Engineer: The target is nucleoid-associated protein DCX74_01205, from Bacillota.

Target sequence: MNLQNMMMQARKMQKDIEKTKSELESKDYEGNSQFVTAVVSGNGKLKSINIDMEELASDDREILEDMVLVAVNNAIDKMEKDKEEKFGKYGQMFNGLM

Starting minibinder: SDDEEDLEAILVILKALIILLEIFKIAGYKGEFVKKARSIFDFLEDEMKEHGVFTGDSKIDKKIKKAYEKAKKKLEKLEKQ

Here is the predicted structure of the unmutated complex.
């Protein structure tokens, strides 16, 4: 154990994490389900939904709702996977603190 | 001098731990990480006790105690998952 060594590593890691966080927050993630496209930002906001259909029958509402859910969740999954990949290295760096 | 350097180190490490706990919640890290984070938190708690932080009233003591409580809360949330 060495507090000063831990502090130095903590400072380096904190600086790198803030950079990675900023890079991720500037990204958009697109999810798709047939004719529905959803875009989610890296800060977790739903930015847009595009539904590429000319006509909807009255009984298509549930199908459209499902496609929107799938498209949005697909975009969120991509965002979460990218965050997991980019932040995954800090677990190993954290183990090296001690 | 040495005590002042140690107090600053405790604060910096606690603040970094808070950030790591936030990121690791997002990244879905496993229980092995949570156990490691607990170990580091407990080590810092012991250092705080040794330096009289919990009974201290200095500006740095107050900053450390604030960071400690925040880290404790976040760590406990992860331990419940």
């Amino acid at each position: 154990m060495n507090l000063q060594n831990m502090m130095m590593q903590a400072r380096k890691m904190q600086k790198d994490i803030e950079k990675t966080k900023s890079e991720l927050e500037s990204k958009d993630y697109e999810g798709n389900s047939q004719f529905v496209t959803a875009v989610v930002s890296g800060n977790g906001k739903l930015k847009s939904i595009n539904i590429d259909m000319e006509e909807l029958a009255s009984d298509d509402r549930e199908i459209l709702e499902d496609m929107v859910l799938v498209a949005v969740n697909n975009a969120i999954d991509k965002m979460e996977k990218d965050k997991e990949e980019k932040f995954g290295k800090y677990g190993q760096m954290f183990n090296g603190l001690m | 001098s040495d005590d002042e350097e140690d107090l600053e180190a405790i604060l910096v490490i606690l603040k970094a731990l808070i950030i790591l706990l936030e990121i690791f919640k997002i990244a879905g890290y496993k229980g092995e990480f949570v156990k490691k984070a607990r170990s580091i938190f407990d080590f810092l708690e012991d250092e705080m006790k040794e330096h009289g932080v919990f009974t201290g009233d200095s500006k740095i003591d107050k900053k450390i105690k604030k960071a400690y409580e925040k880290a404790k809360k976040k760590l406990e949330k992860l331990e419940k998952q």

Analyst: Every structure and binding outcome here is predicted, and none is measured.

Engineer: The first mutation is L20A. Leu20, on the binder's first helix, rests against the target's Met13, Ile17 and Phe94. What happens when it is shortened?

Analyst: Predicted binding is reduced. Ala20 reaches only Phe94, and the binder's Tyr29 loses a hydrogen bond to the backbone of target Phe87. A lone methyl group probably leaves this hydrophobic patch underfilled. The starting design remains the incumbent, the best so far and the basis for the next mutant.

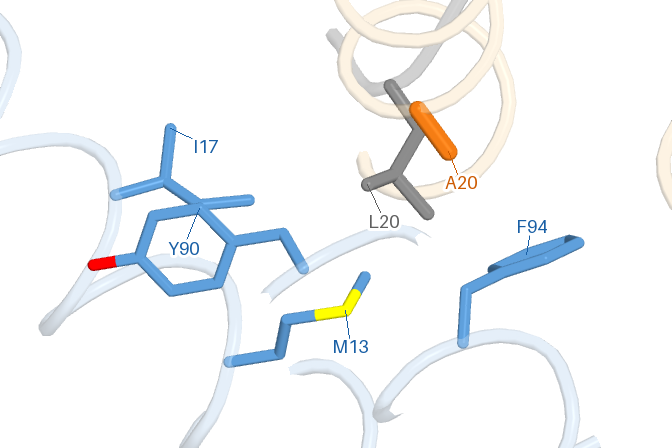
L20A beside target Met13, Ile17 and Phe94, with the old side chain in gray, the new one in orange and target residues in blue. In every panel, a dashed line is a polar contact in that particular model; some don't hold up in repeat predictions, and the text doesn't count them.

Engineer: What about F43L, on the second helix, where Phe43 touches the target's Leu3 and Met6?

Analyst: Predicted binding is essentially unchanged. Leu43 meets the target's Met1 and Met98 instead, apparently trading one hydrophobic patch for another of similar value. The incumbent stays.

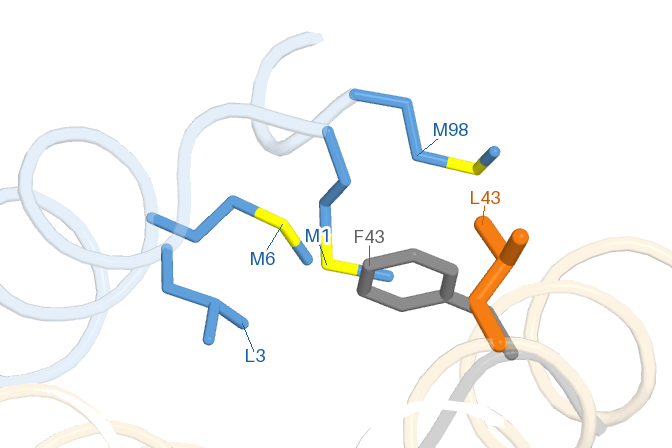
F43L among target Met1, Leu3, Met6 and Met98.

Engineer: V12M and I13W come together on the first helix. Val12 lies against the target's Met7 and Arg11, and Ile13 against Met6 and Met7.

Analyst: This mutant underperforms badly in silico and is dropped. It cannot be placed reliably on the target, so its contacts are unknown. The larger side chains may crowd a closely fitted surface, but neither can be blamed individually.

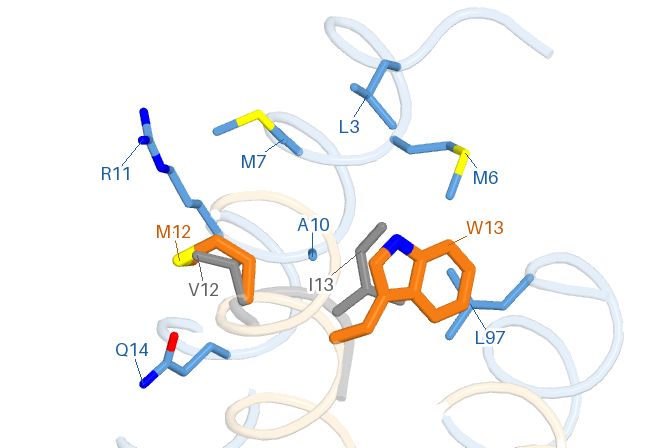
V12M and I13W near target Met6, Met7, Ala10 and Arg11.

Engineer: And A9L alone? Ala9, on the same helix, sits against the target's Leu3 and Met7.

Analyst: The predicted effect is strongly negative, again without a dependable bound arrangement. Alanine likely lets the helices approach more closely than leucine allows, and it stays.

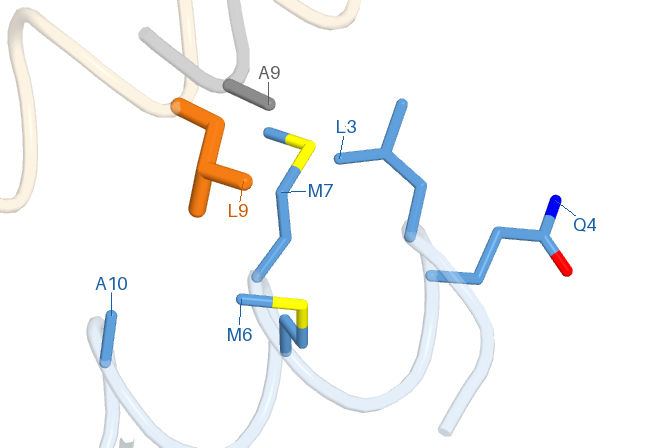
A9L with target Leu3, Gln4, Met6 and Met7.

Engineer: A16F enlarges another alanine on that helix, one that touches only the target's Ala10. How does it fare?

Analyst: It outperforms the incumbent in silico and replaces it. Phe16 keeps Ala10 and adds the target's Met13, Gln14 and Phe94. The binder's Leu17 gives up Phe94 and its Leu20 gives up Met13, but the ring seems to compensate by filling space between target helices.

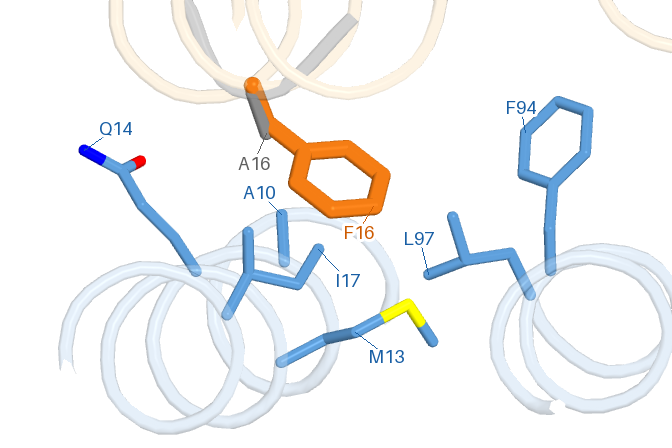
A16F among target Ala10, Met13, Gln14 and Phe94.

Engineer: With Phe16 in place, consider D6L plus I40L. Asp6, on the first helix, touches the target's Leu3, while Ile40, on the second, touches Met6, Phe94 and Met98.

Analyst: The predicted effect is neutral, so neither is kept. Leu6 still meets Leu3, Leu40 retains only Phe94, and the binder's Ala27 loses target Phe87. A more hydrophobic partner for Leu3 might offset the lost packing, or both mutations may matter little.

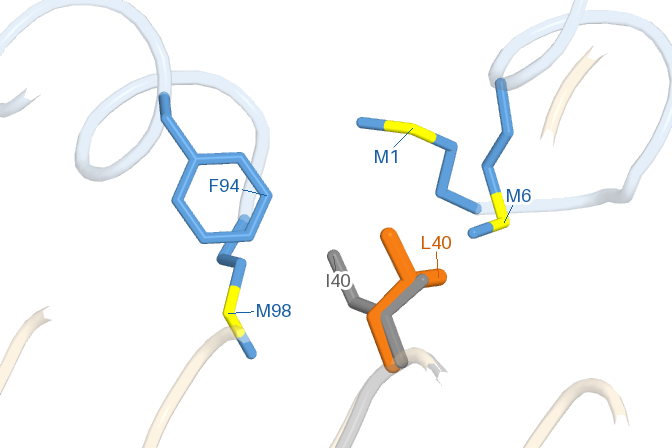
I40L near target Met6, Phe94 and Met98.

Engineer: Ala27, in the loop between the binder's helices, touches the target's Phe87. What does A27L do?

Analyst: It is expected to hurt, although Leu27 keeps Phe87 and adds the target's Glu84. Pressing a hydrocarbon against a carboxylate may cost hydration without offering a hydrogen bond in return. Ala27 stays.

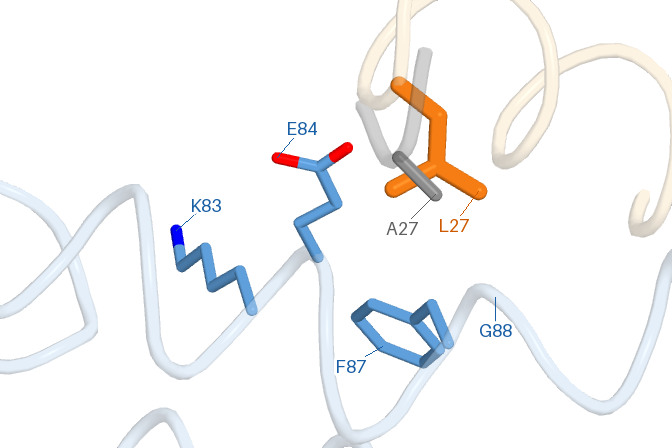
A27L beside target Glu84 and Phe87.

Engineer: Next is E8Q with L44R. Glu8, on the first helix, forms a salt bridge with the target's Arg11, and Leu44, on the second, just grazes Leu3.

Analyst: Predicted binding is sharply reduced, and no trustworthy complex emerges. Glutamine removes the charge that pairs with Arg11, while arginine may put a charge into hydrophobic surroundings. Either could contribute, and both are discarded.

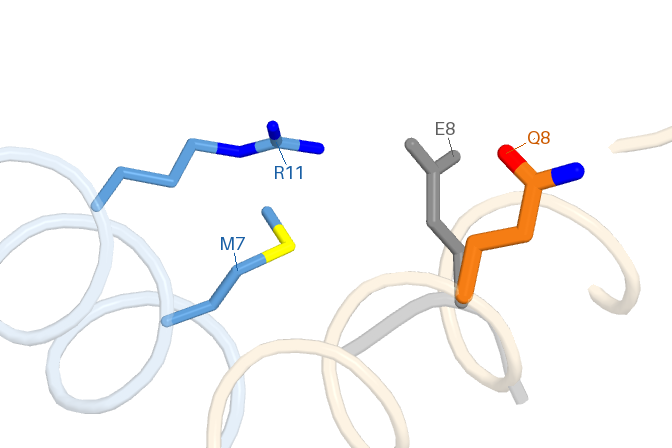
E8Q near target Met7 and Arg11, with the mutant laid onto the earlier design's pose.

Engineer: Suppose that same bridging Glu8 and peripheral Leu44 are changed by E8I and L44V instead.

Analyst: Predicted binding is about the same, and the incumbent stands. Ile8 only brushes Arg11, Val44 has no consistent partner, and the binder's Ile13 picks up target Leu3. The salt bridge therefore looks dispensable, which casts suspicion on Arg44 in the previous mutant without isolating it.

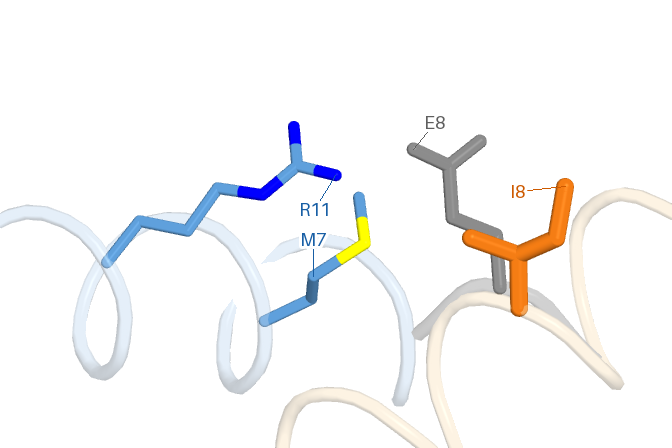
E8I beside target Met7 and Arg11.

Engineer: E32D and S39W are both on the second helix. Glu32 makes only glancing contact with the target's Asn95, as Ser39 does with Met1.

Analyst: The pair is expected neither to help nor to hurt, and is not kept. Asp32 makes no lasting contact, while Trp39 leans on the target's Met98. That contact may be too exposed to add much.

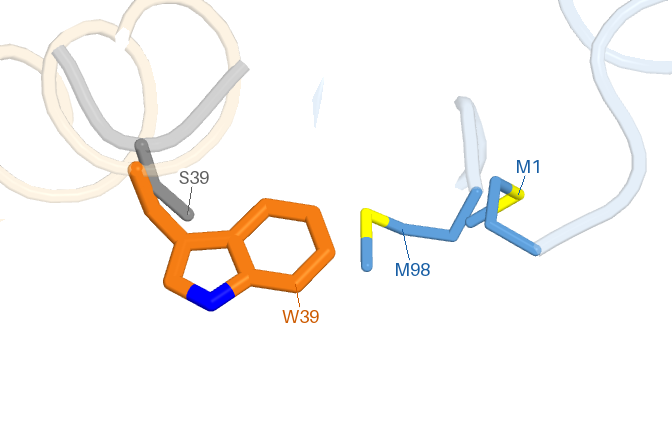
S39W with target Met1 and Met98.

Engineer: How about E22L with A27N? Glu22, on the first helix, skims the target's Lys21, and Ala27 rests on Phe87.

Analyst: The mutant underperforms in silico and is set aside. Leu22 finds no steady partner, and Asn27 hardly reaches the target's Glu84 and Phe87. Looser packing on Phe87 could be responsible, as could the loss of a weak attraction to Lys21.

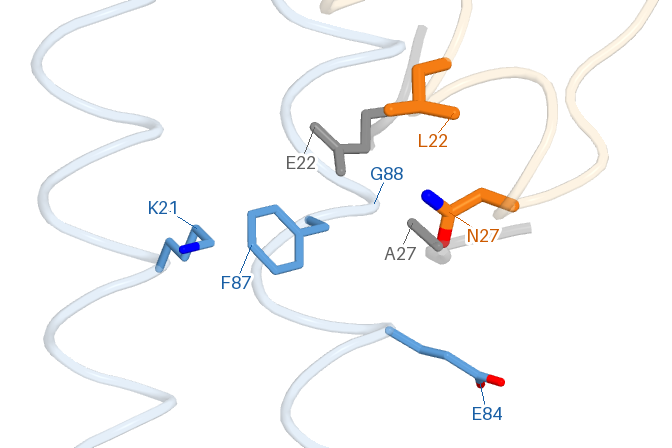
E22L and A27N near target Lys21, Glu84 and Phe87.

Engineer: Now F33E with I40V, on the second helix. Phe33 touches the target's Gly91 and Asn95, and Ile40 touches Met6, Phe94 and Met98.

Analyst: The predicted effect is negative, so the incumbent holds. Glu33 has no stable contact, Val40 keeps only Phe94, and the binder's Lys36 loses its packing and backbone hydrogen bond with Asn95. The binder's Ile13 gains target Leu3, and its Phe16 gains Ile17 and Met93, but that seemingly cannot make up for a loosened second helix.

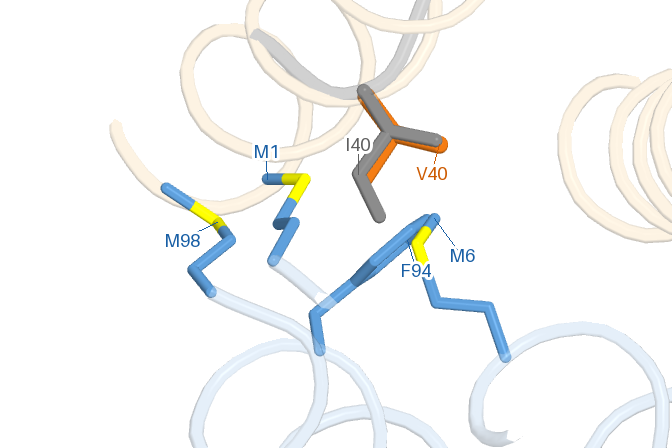
I40V near target Met6, Phe94 and Met98, with the old binder laid onto the new pose.

Engineer: I26Y and A27Y sit where the first helix runs into the loop. Ile26 touches the target's Lys83 and Phe87, and Ala27 touches Phe87.

Analyst: Predicted binding is improved, making this the new incumbent. Tyr26 hydrogen-bonds to the target's Glu80 and lies along Glu80, Lys83, Glu84 and Phe87, while Tyr27 covers Tyr90 and Gly91. The binder's Lys25 gains a salt bridge to Glu80, and its Phe33 shifts onto target Phe94 as its Phe24 leaves. Tyrosine plausibly suits this mixed surface by offering both a ring and a polar tip, though the credit belongs to the pair.

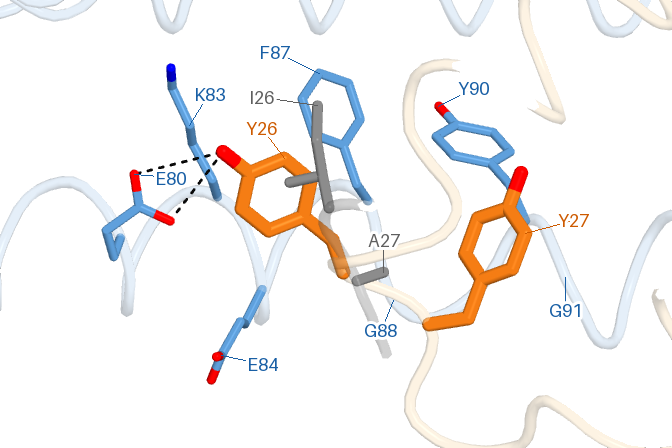
I26Y and A27Y near target Glu80, Phe87 and Tyr90, with the old binder laid onto the new pose.

Engineer: From there, take L20F with Y26F. Leu20 now touches only the target's Phe94, and Tyr26 has its hydrogen bond to Glu80 and the surrounding packing.

Analyst: Together they are expected to hurt, and neither is carried forward. Phe20 still meets Phe94, but Phe26 retains only the target's Lys83 and Phe87. The binder's Ile23 also loses target Tyr90, and its Lys36 loses a hydrogen bond to the Phe94 backbone. The missing hydroxyl is a likely cause, although extra bulk at position 20 could also contribute.

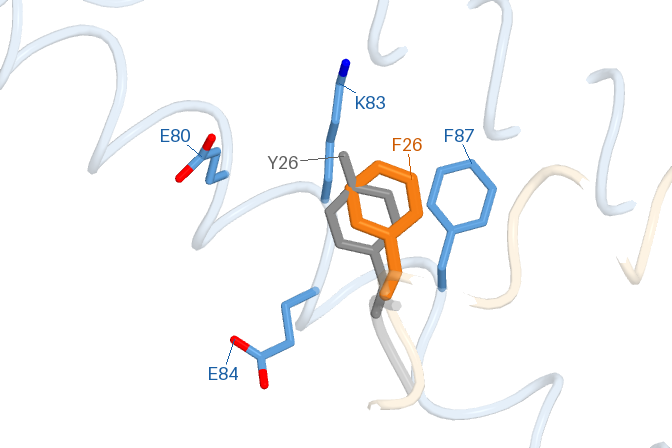
Y26F beside target Glu80, Lys83, Glu84 and Phe87.

Engineer: What does Y27L do on its own, given that Tyr27 lies on the target's Tyr90 and Gly91?

Analyst: It reduces predicted binding, so Tyr27 stays. Leu27 sits against the target's Glu84 and Phe87, just as it did earlier. The binder's Lys25 loses its salt bridge, and its Phe16 loses target Phe94. This suggests that a flat ring over Gly91, which has no side chain, seats the binder better than branched leucine does.

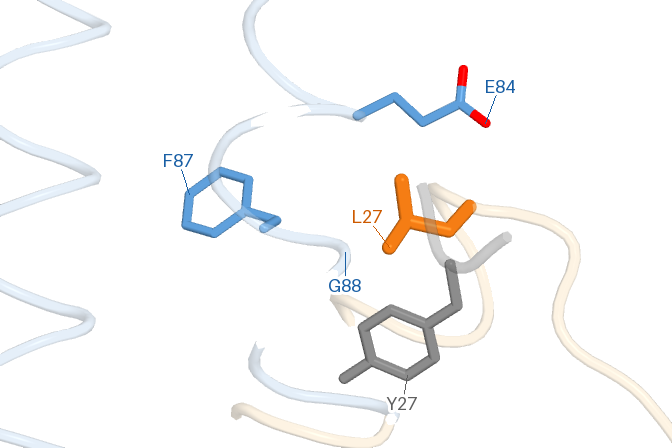
Y27L near target Glu84, Phe87 and Gly88, with the old binder laid onto the new pose.

Engineer: Next come G28Q and F43M. Gly28, in the loop, scarcely meets the target's Gly88, while Phe43 now touches Met1, Leu3 and Met6.

Analyst: The predicted effect is positive, and both mutations enter the incumbent. Gln28 has no regular target partner, and Met43 keeps Leu3 and Met6. The binder's Lys36 loses its hydrogen bond to the target's Phe94 backbone, and binder Ile40 loses Met1. Flexible methionine may fit more comfortably, but the contacts do not explain the gain or show which mutation supplies it.

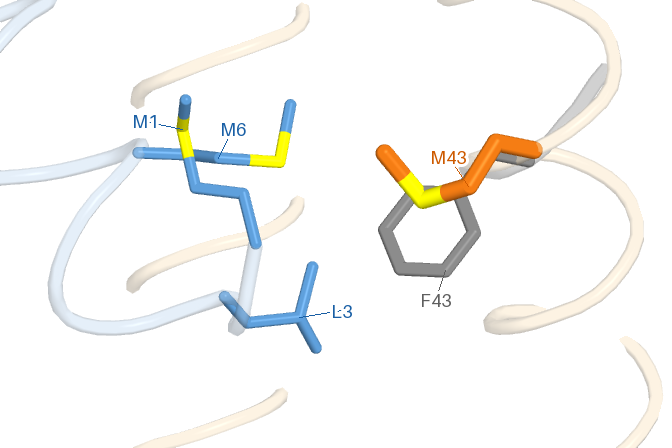
F43M with target Met1, Leu3 and Met6.

Engineer: And E47M? Glu47, farther along the second helix, touches the target's Leu3.

Analyst: The mutant performs about like the incumbent in silico, so Glu47 remains. Met47 touches Leu3, but the binder's Met43 stops doing so, perhaps just redistributing the packing.

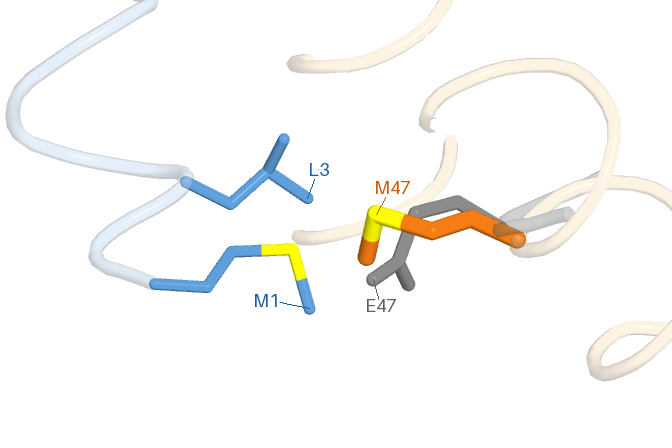
E47M near target Met1 and Leu3.

Engineer: L20V shortens the leucine that rests on the target's Phe94. What follows?

Analyst: Predicted binding is effectively unchanged, and Leu20 is retained. Val20 still reaches Phe94, as the binder's Leu17 and Ala37 now do, and binder Ile40 gains target Met98. Valine may preserve enough bulk where alanine does not, although the alanine mutant also lacks the neighboring Phe16.

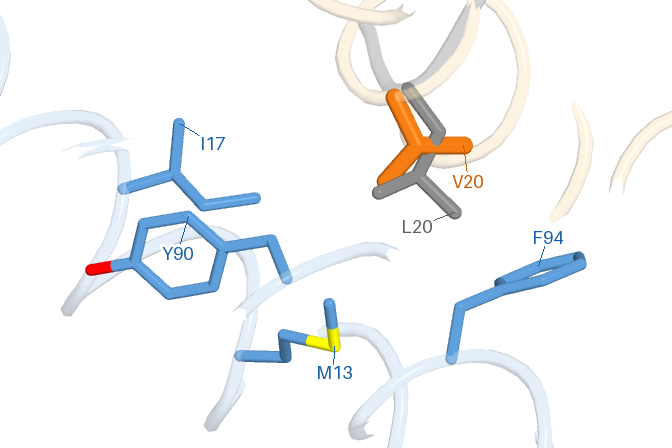
L20V among target Met13, Ile17, Tyr90 and Phe94.

Engineer: What about F33E by itself? In this incumbent, Phe33 lies against the target's Phe94.

Analyst: It is expected to hurt severely and is rejected. Glu33 touches the target's Gly91 instead. The binder's Phe16 loses target Met98, while its Lys25 and Tyr26 lose their salt bridge and packing, respectively, with Glu80. Replacing a ring with a charge in this hydrophobic cluster probably disturbs how the whole binder sits, consistent with the earlier mutant carrying F33E.

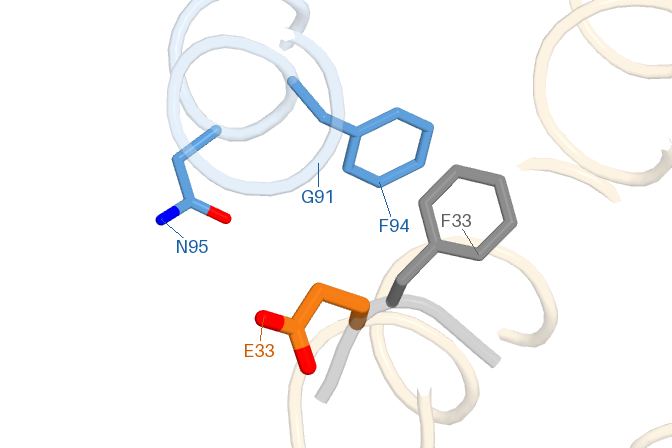
F33E beside target Gly91, Phe94 and Asn95.

Engineer: Which design is best overall?

Analyst: The one carrying A16F, I26Y, A27Y, G28Q and F43M. It far outperforms the starting design in silico, and its interface is predicted with confidence.

Final sequence: SDDEEDLEAILVILKFLIILLEIFKYYQYKGEFVKKARSIFDMLEDEMKEHGVFTGDSKIDKKIKKAYEKAKKKLEKLEKQ

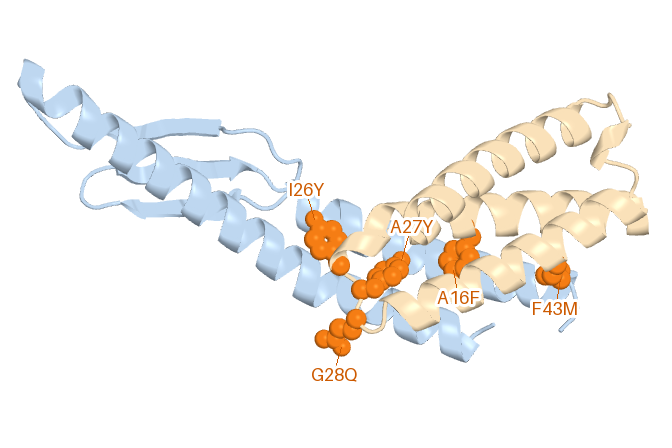
The whole final complex, with the target in pale blue, the binder in pale orange and side chains that differ from the start as orange spheres.

Engineer: So what does this target want from a binder?

Analyst: The predictions favor a hydrophobic face with side chains sized to each site. Against the target's Leu3, Met6 and Met7, they favor a small Ala9 and moderate Val12 and Ile13 on the binder. Met43 fits nearby, though its benefit is seen only alongside Gln28. Binder position 16 favors an aromatic ring reaching the target's Met13 and Phe94. Around Phe94, the preferred binder residues are Phe33 and an aliphatic side chain at 20, either leucine or valine. Along the target's stretch from Glu80 to Gly91, paired tyrosines at 26 and 27 supply ring packing and a hydrogen bond.

In the binder, the predictions disfavor leucine at 9 or 27, glutamate at 33, combined enlargement of 12 and 13, alanine at 20 in the starting design, and possibly arginine at 44. Added hydrophobicity at 6, 39 or 47 brings no evident gain in these mutants, and the Glu8 salt bridge appears optional.